A binder to this ester cyclase must cover a mixed surface, where aliphatic and aromatic side chains on β-strands and an adjoining helix lie among charged groups. The chemical problem is to bury the hydrophobic parts without stripping water from a charge and leaving it unpaired.

Target sequence: MSEANRSIFQHFLDEVVERGNLSVIEDVISPQFLNHDPRLPHLPPDLEGEKRFFAELHASFESLEVQVQEFRAFQELVVCRSTWSGMHVGTFAGLPCTRRRVSLEVVDILKFRDGFLMERWGLLDHWHLLNQLKGDPT

Starting minibinder, 71 residues: MSEEEEFREEMEELKEKLGEIEEPEEYAEALEEAADVILEYIEDKEEIKSVLRIIGEFNRDVVKRALEENR

Here is the predicted structure of the unmutated complex.
């Protein structure tokens, strides 16, 4: 059960986050999904929000890589700490591209039911992300 | 000028430079919510401790970067 949920999220990281295979989003995320912590302020807290986020991400970044630091599974819950990095080649969150490799520090807390992602809580270092997007190294 | 007043000025400057950055209160609420979820869904004490350590280490790194980037 918990091992299956970990494998499902690893598949999501590989296909959606790294490879941009956005059709996989609906294979993993339930139509009833609730994101308690939307990834960007303007995104709706549901499946549509996730689809829009990853569409914008892959329009704005190339050579995306995910490095997993921690990956735990407990019954219906999965906890993952990871770093997502990519080359910033397009407009993202209304900011013009920097042509730099940018990183995003992420914690995902995910609740699964019947093999589908139902709820997400998350932590994101927004301050670090925005500093990189604005081109200010400090 | 006191150290407290100097700190306040630095925080106001940070808010200006960072623009639409999530407010510290919203981030703190996300941390509290994460801990509540962990305690609700994980029963084993050693597993709880291991996940709370992940959250704590993440937060420590966030605070460290925020302090360094805003000097």
């Amino acid at each position: 059960m918990s091992e299956a949920n970990r494998s499902i999220f690893q598949h999501f990281l590989d296909e959606v986050v790294e490879r941009g295979n956005l059709s996989v989003i609906e294979d993993v995320i339930s139509p009833q999904f609730l994101n308690h912590d939307p990834r960007l302020p303007h995104l709706p807290p549901d499946l549509e929000g996730e689809k829009r986020f990853f569409a914008e991400l892959h329009a704005s970044f190339e050579s995306l890589e995910v490095q997993v630091q921690e990956f735990r599974a407990f019954q219906e819950l999965v906890v993952c700490r990871s770093t997502w990095s990519g080359m910033h080649v397009g407009t993202f969150a209304g900011l013009p591209c920097t042509r730099r490799r940018v990183s995003l520090e992420v914690v995902d807390i995910l609740k699964f039911r019947d093999g589908f992602l139902m709820e997400r809580w998350g932590l994101l270092d927004h301050w670090h992300l925005l500093n990189q997007l604005k081109g200010d190294p400090t | 000028m006191s150290e407290e007043e100097e700190f306040r000025e630095e925080m106001e400057e940070l808010k200006e430079k960072l623009g639409e950055i999530e407010e510290p209160e919203e981030y703190a609420e996300a941390l509290e919510e994460a801990a509540d979820v962990i305690l609700e869904y994980i029963e084993d004490k050693e597993e709880i401790k291991s996940v709370l350590r992940i959250i704590g280490e993440f937060n420590r790194d966030v605070v460290k970067r925020a302090l360094e980037e805003n000097r």

All structures here are computed, and so is every verdict on whether a change strengthens, weakens or preserves binding; nothing is measured.

The binder lays two helices across the site. Each variant mutates the working design, meaning the best binder so far, which at first is the starting sequence.

## Variant 1: P24L and A66T

Binder P24, in the first helix, grazes target W127, while A66, in the second, has no steady partner. The variant is predicted to bind better and becomes the working design. L24 now rests against W127, and T66 brushes the same residue. Better coverage of the indole by leucine is a plausible reason, though either mutation could contribute.

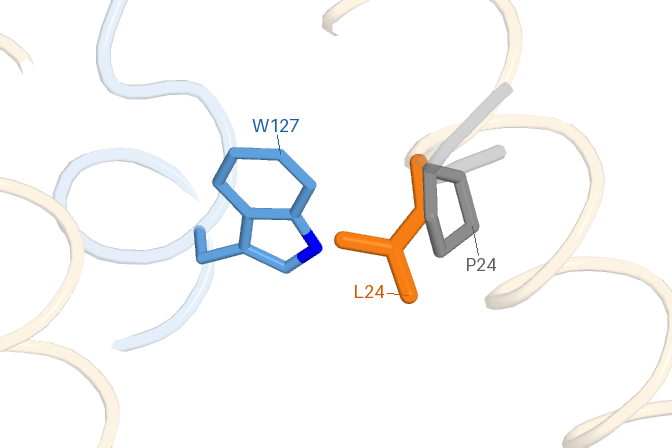
P24L beside target W127, with the old side chain gray, the new one orange and the target blue. Here and below, any dashes link polar atoms that lie close in one sampled model; the text counts only contacts that most of the models share.

## Variant 2: K15L and A30N

In the first helix, K15 makes no lasting contact and A30 lightly touches target D37, G122 and L123. Predicted binding is much weaker, and the pair is dropped. L15 stays off the target and N30 meets target L123, but binder L31 loses L123, and binder Y27 and V62 lose W127. The larger, polar asparagine may be displacing its hydrophobic neighbors.

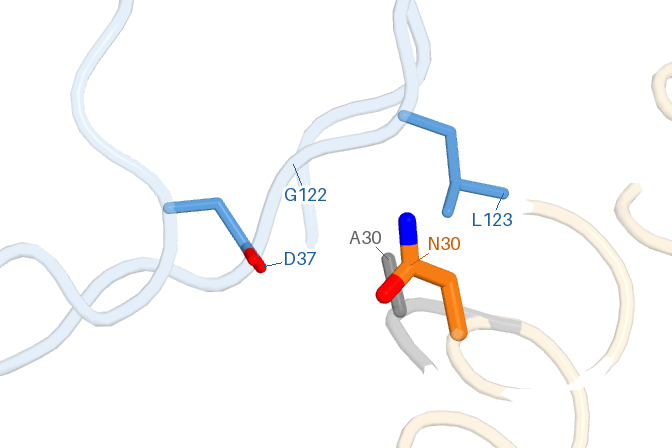
A30N with target D37, G122 and L123.

## Variant 3: E33H and V62I

E33, in the first helix, lies against target W121, near the like charge of D37. V62, in the second, contacts target D125 and W127. By the model, this variant is far less likely to bind. It cannot be placed reliably on the target, so there are no new contacts to explain why.

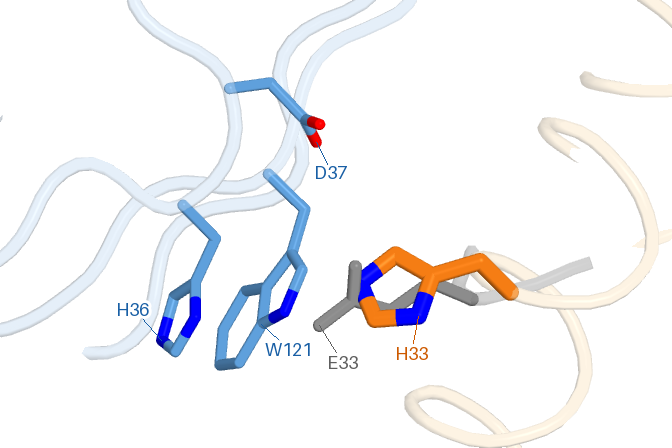
E33H with target H36, D37 and W121.

## Variant 4: V37M and I54T

V37 sits against target L77 and W121 from the first helix, and I54 against target E70 and R72 from the second. Together the mutations are expected to hurt badly. No dependable complex emerges. Methionine may be too long for its space, or threonine too small and polar to cover the stems of those charged side chains.

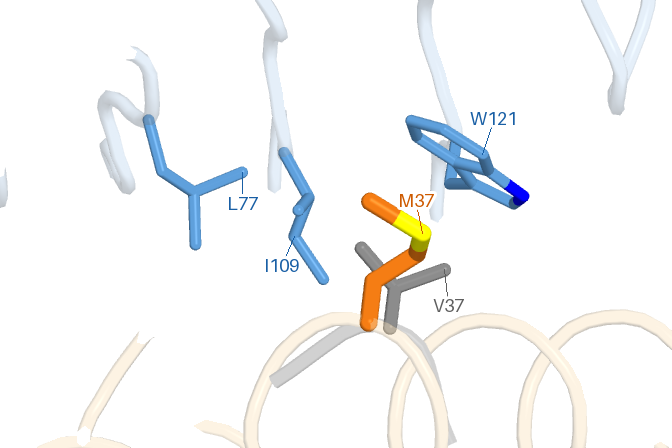
V37M among target L77, I109 and W121.

## Variant 5: I54Y and E69R

I54 again gives up its place by target E70 and R72, while E69, late in the second helix, hydrogen-bonds to target H128 and N131. The variant is predicted to bind far worse, and its position is uncertain. Arginine cannot accept hydrogen bonds as glutamate does, but the bulk of tyrosine could equally be responsible.

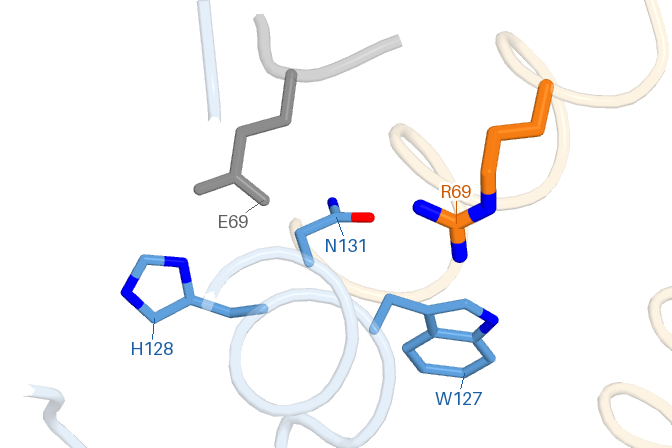
E69R near target W127, H128 and N131, with the variant overlaid on the earlier design's pose.

## Variant 6: F58L and T66V

F58, in the middle of the second helix, spreads across target R81, E105, V106, V107, L123 and L124, whereas T66 only skims W127. The model has this variant binding much more weakly. L58 retains just V107 and L123, and binder E69 loses its hydrogen bond to target H128. V66 settles against W127, which apparently cannot make up for the missing ring.

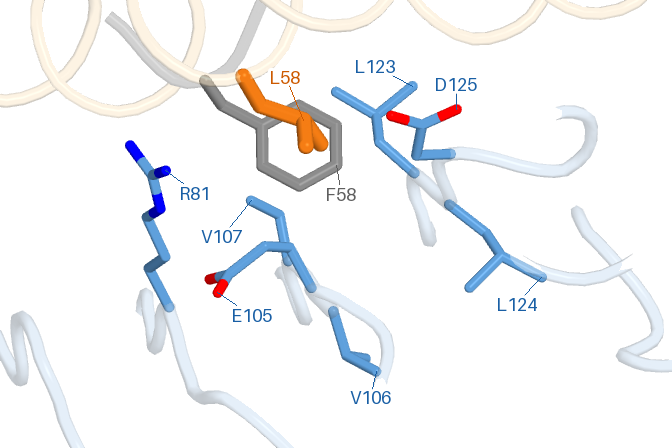
F58L facing target R81, E105, V106, V107, L123 and L124.

## Variant 7: V37M and T66I

These mutations replace the valine against target L77 and W121 and the threonine at the edge of target W127. Binding is computed to be far less likely, with no trustworthy arrangement of the chains. Both variants containing V37M fare poorly, which casts suspicion on methionine without isolating it.

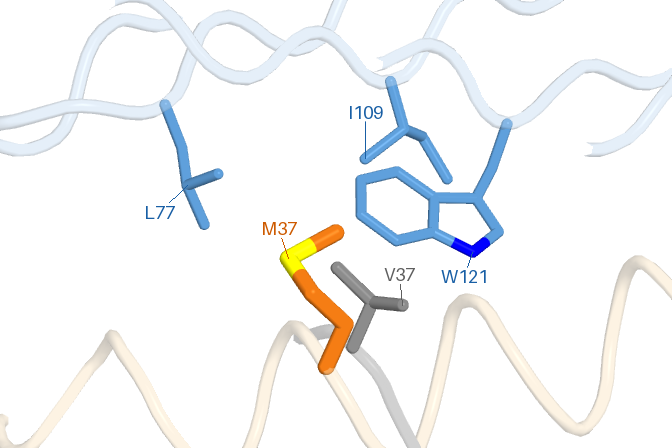
V37M beside target L77, I109 and W121.

## Variant 8: L31E and E33Y

In the first helix, L31 covers target L123, and E33 lies by target W121 and D37. The pair is expected to hurt severely. E31 scarcely reaches L123, and Y33 only brushes target H36 and D37. Binder Y41 also loses its hydrogen bond to target K111. A carboxylate in place of a leucine-to-leucine contact is probably costly, even with a new salt bridge from binder R53 to target E70.

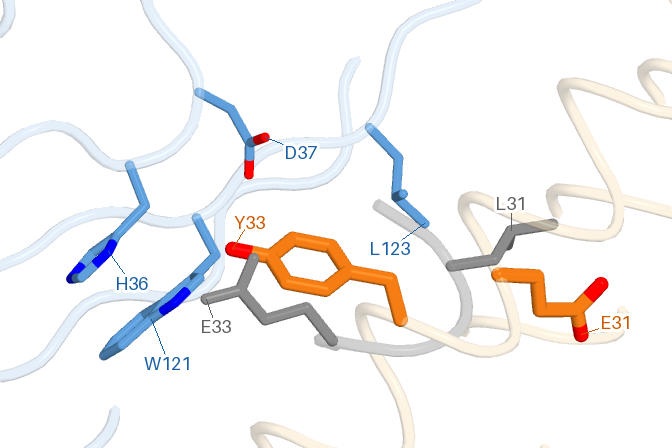
L31E and E33Y with target H36, D37, W121 and L123.

## Variant 9: E23N and E33L

In the working design, first-helix E23 hydrogen-bonds to target H126, and E33 leans on W121 near D37. Much weaker binding is predicted. L33 keeps the W121 contact and removes the like-charge pairing, but N23 loses the hydrogen bond, and binder Y27 and V62 leave target W127. Those losses may outweigh any electrostatic relief.

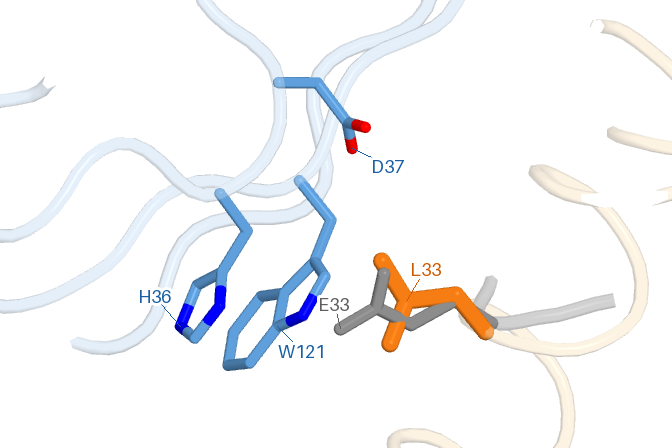
E33L next to target H36, D37 and W121.

## Variant 10: V62L and T66A

V62 contacts target D125 and W127, and T66, a helical turn later, grazes W127. This variant is predicted to bind worse. L62 keeps both partners, but A66 has none, and binder R65 slips off target E105. The cost could lie in those small losses or in leucine's different shape.

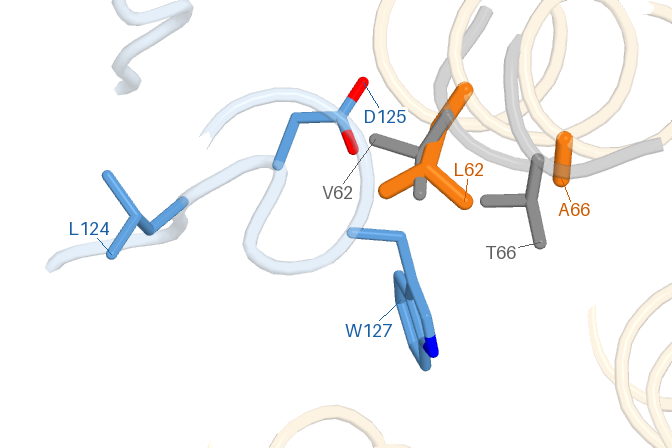
V62L and T66A with target L124, D125 and W127.

## Variant 11: E47D and F58V

E47, early in the second helix, rests on target F74, while F58 spans the strand surface around target V107 and L123. The variant is far less likely to bind, by the model. D47 still meets F74, but V58 reaches only R81 and V107, and the first helix loses some contacts too. As with leucine, a smaller aliphatic side chain seems unable to replace phenylalanine.

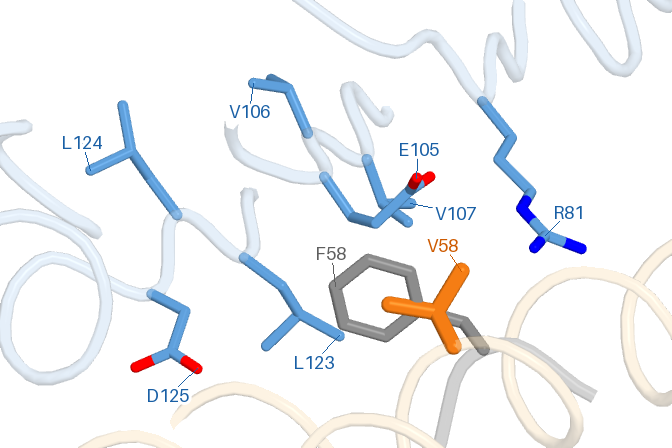
F58V facing target R81, E105, V106, V107, L123 and L124.

## Variant 12: A34R and V62M

A34, in the first helix, just reaches target I109, and V62 lies against D125 and W127. Predicted binding is far worse. R34 forms a salt bridge with target D37 and contacts I109 and L123, yet binder E33 loses W121, V37 loses L77, and M62 misses W127. The long, charged arginine may disturb nearby packing, though methionine could share the blame.

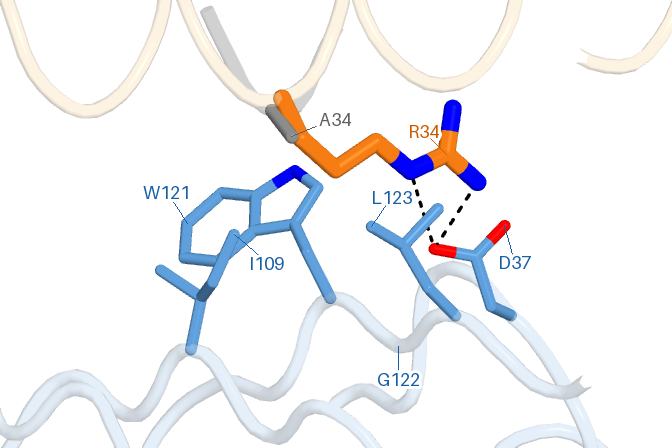
A34R among target D37, I109, W121 and L123.

## Variant 13: V51L and F58L

In the second helix, V51 nestles against target F74 and V79, and F58 covers the patch around V107. These mutations are expected to hurt greatly. The model finds no convincing bound position. That fits a need for the ring at 58, but leaves the effect of V51L unresolved.

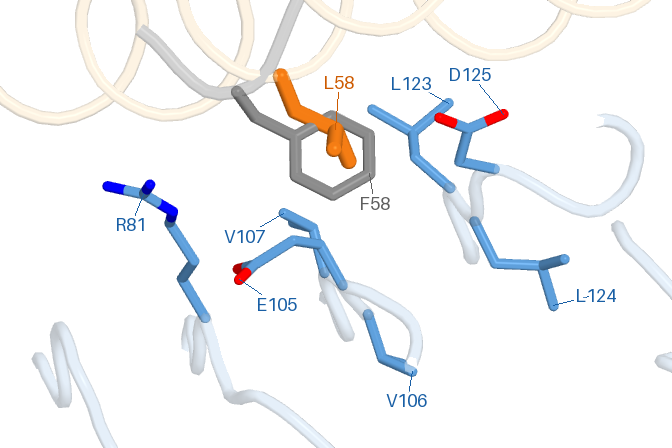
F58L with target R81, E105, V107 and L123.

## Variant 14: E23R and E47P

E23 supplies the hydrogen bond to target H126, and E47 contacts target F74. The variant is computed to be much less likely to bind, and its placement is unreliable. On general chemistry, arginine removes a hydrogen-bond acceptor, and proline could distort the early part of the second helix.

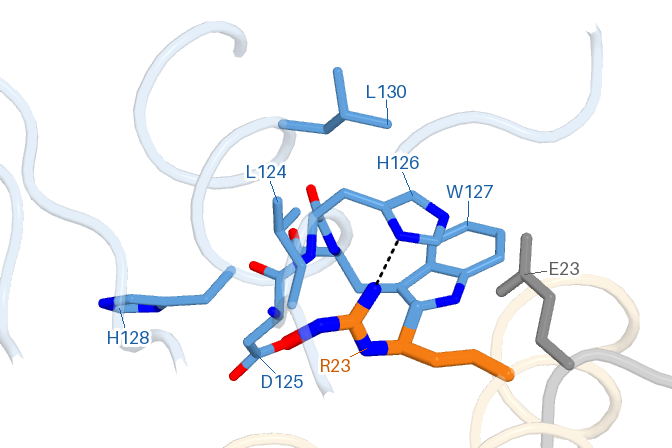
E23R near target D125, H126, W127 and L130.

## Variant 15: E47S and V62Q

Here the original contacts are E47 with target F74, and V62 with target D125 and W127. Far weaker binding is predicted. With no credible complex to inspect, one can only suggest that short serine and polar glutamine cover the two aromatic residues poorly.

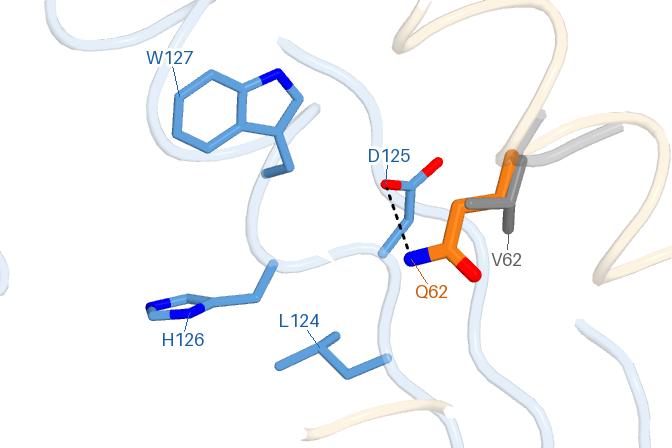
V62Q with target L124, D125, H126 and W127.

## Variant 16: E25R and A34I

Both sites are in the first helix, where E25 has no regular target partner and A34 makes glancing contact with I109. The variant is predicted to bind more tightly and becomes the working design. R25 stays clear of the target, while I34 fits against target I109, W121 and L123, and binder Y27 gains L123. Isoleucine probably fills a hydrophobic gap without arginine's length or charge, although an indirect contribution from E25R cannot be excluded.

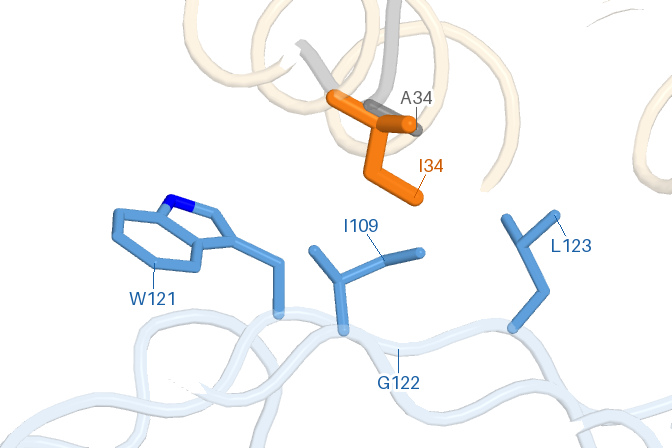
A34I among target I109, W121, G122 and L123.

## Variant 17: G56A and V62Q

In the second helix, G56 has no persistent contact, and V62 still meets target D125 and W127. The pair is expected to hurt and is not kept. A56 stays off the target. Q62 hydrogen-bonds to D125 but loses W127, as does binder L24. The new polar bond seems a poor trade for covering the indole.

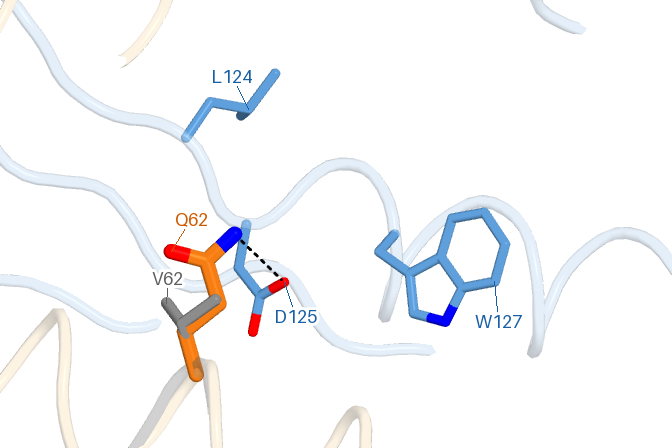
V62Q beside target L124, D125 and W127.

## Variant 18: L24A and E47D

L24 lies against target W127, and E47 against target F74. This variant is predicted to bind more weakly and is set aside. D47 keeps its partner, whereas A24 hardly reaches W127. That supports a role for leucine's bulk, though the shorter acid may also cost something.

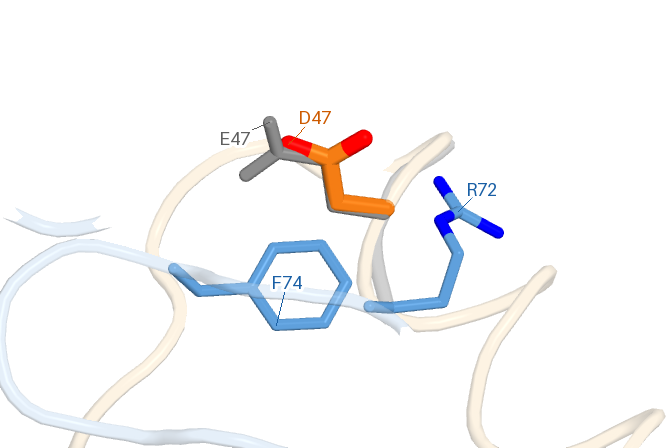
E47D with target R72 and F74.

## The final design

The best design overall is variant 16, carrying P24L, E25R, A34I and A66T. It is predicted to bind far better than the start, and its interface is modelled with confidence.

Final sequence: MSEEEEFREEMEELKEKLGEIEELREYAEALEEIADVILEYIEDKEEIKSVLRIIGEFNRDVVKRTLEENR

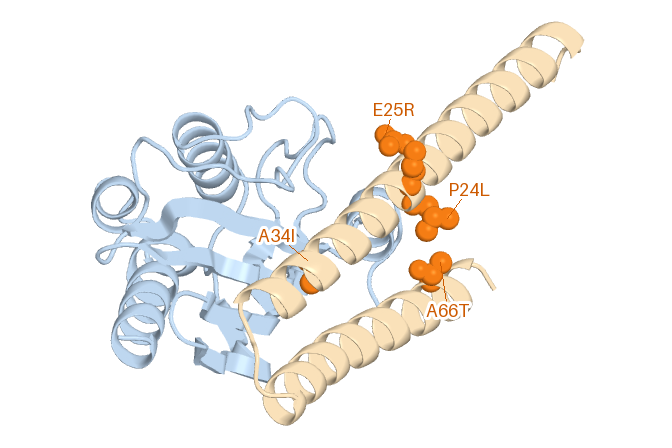
The final complex, with the target pale blue, the binder pale orange and side chains that differ from the start as orange spheres.

## What this target wants

The predictions favor well-fitted hydrophobic coverage of the strands. Binder F58 supplies a broad aromatic face over target V107 and L123, I34 a branched aliphatic group among I109, W121 and L123, and L31 further cover for L123. Compact valines at binder 37 and 51 extend this surface to target L77, F74 and V79. Target W127 is best surrounded by nonpolar groups, here binder L24, Y27 and V62.

Around that core, the favored design keeps salt bridges from binder E16, D61 and R65 to target K134, R81 and D125, respectively, and hydrogen bonds from binder Y41 and E69 to target K111 and H128.

Because the mutations come in pairs, single-position warnings are inferences. The predictions argue against shrinking binder 24 or 58, putting charge at 31 or 34, and lengthening the valines at 37, 51 or 62. They also favor keeping binder E23, E47 and even E33, despite its like-charged neighbor. Above all, they disfavor gaining a salt bridge or hydrogen bond at the expense of hydrophobic packing.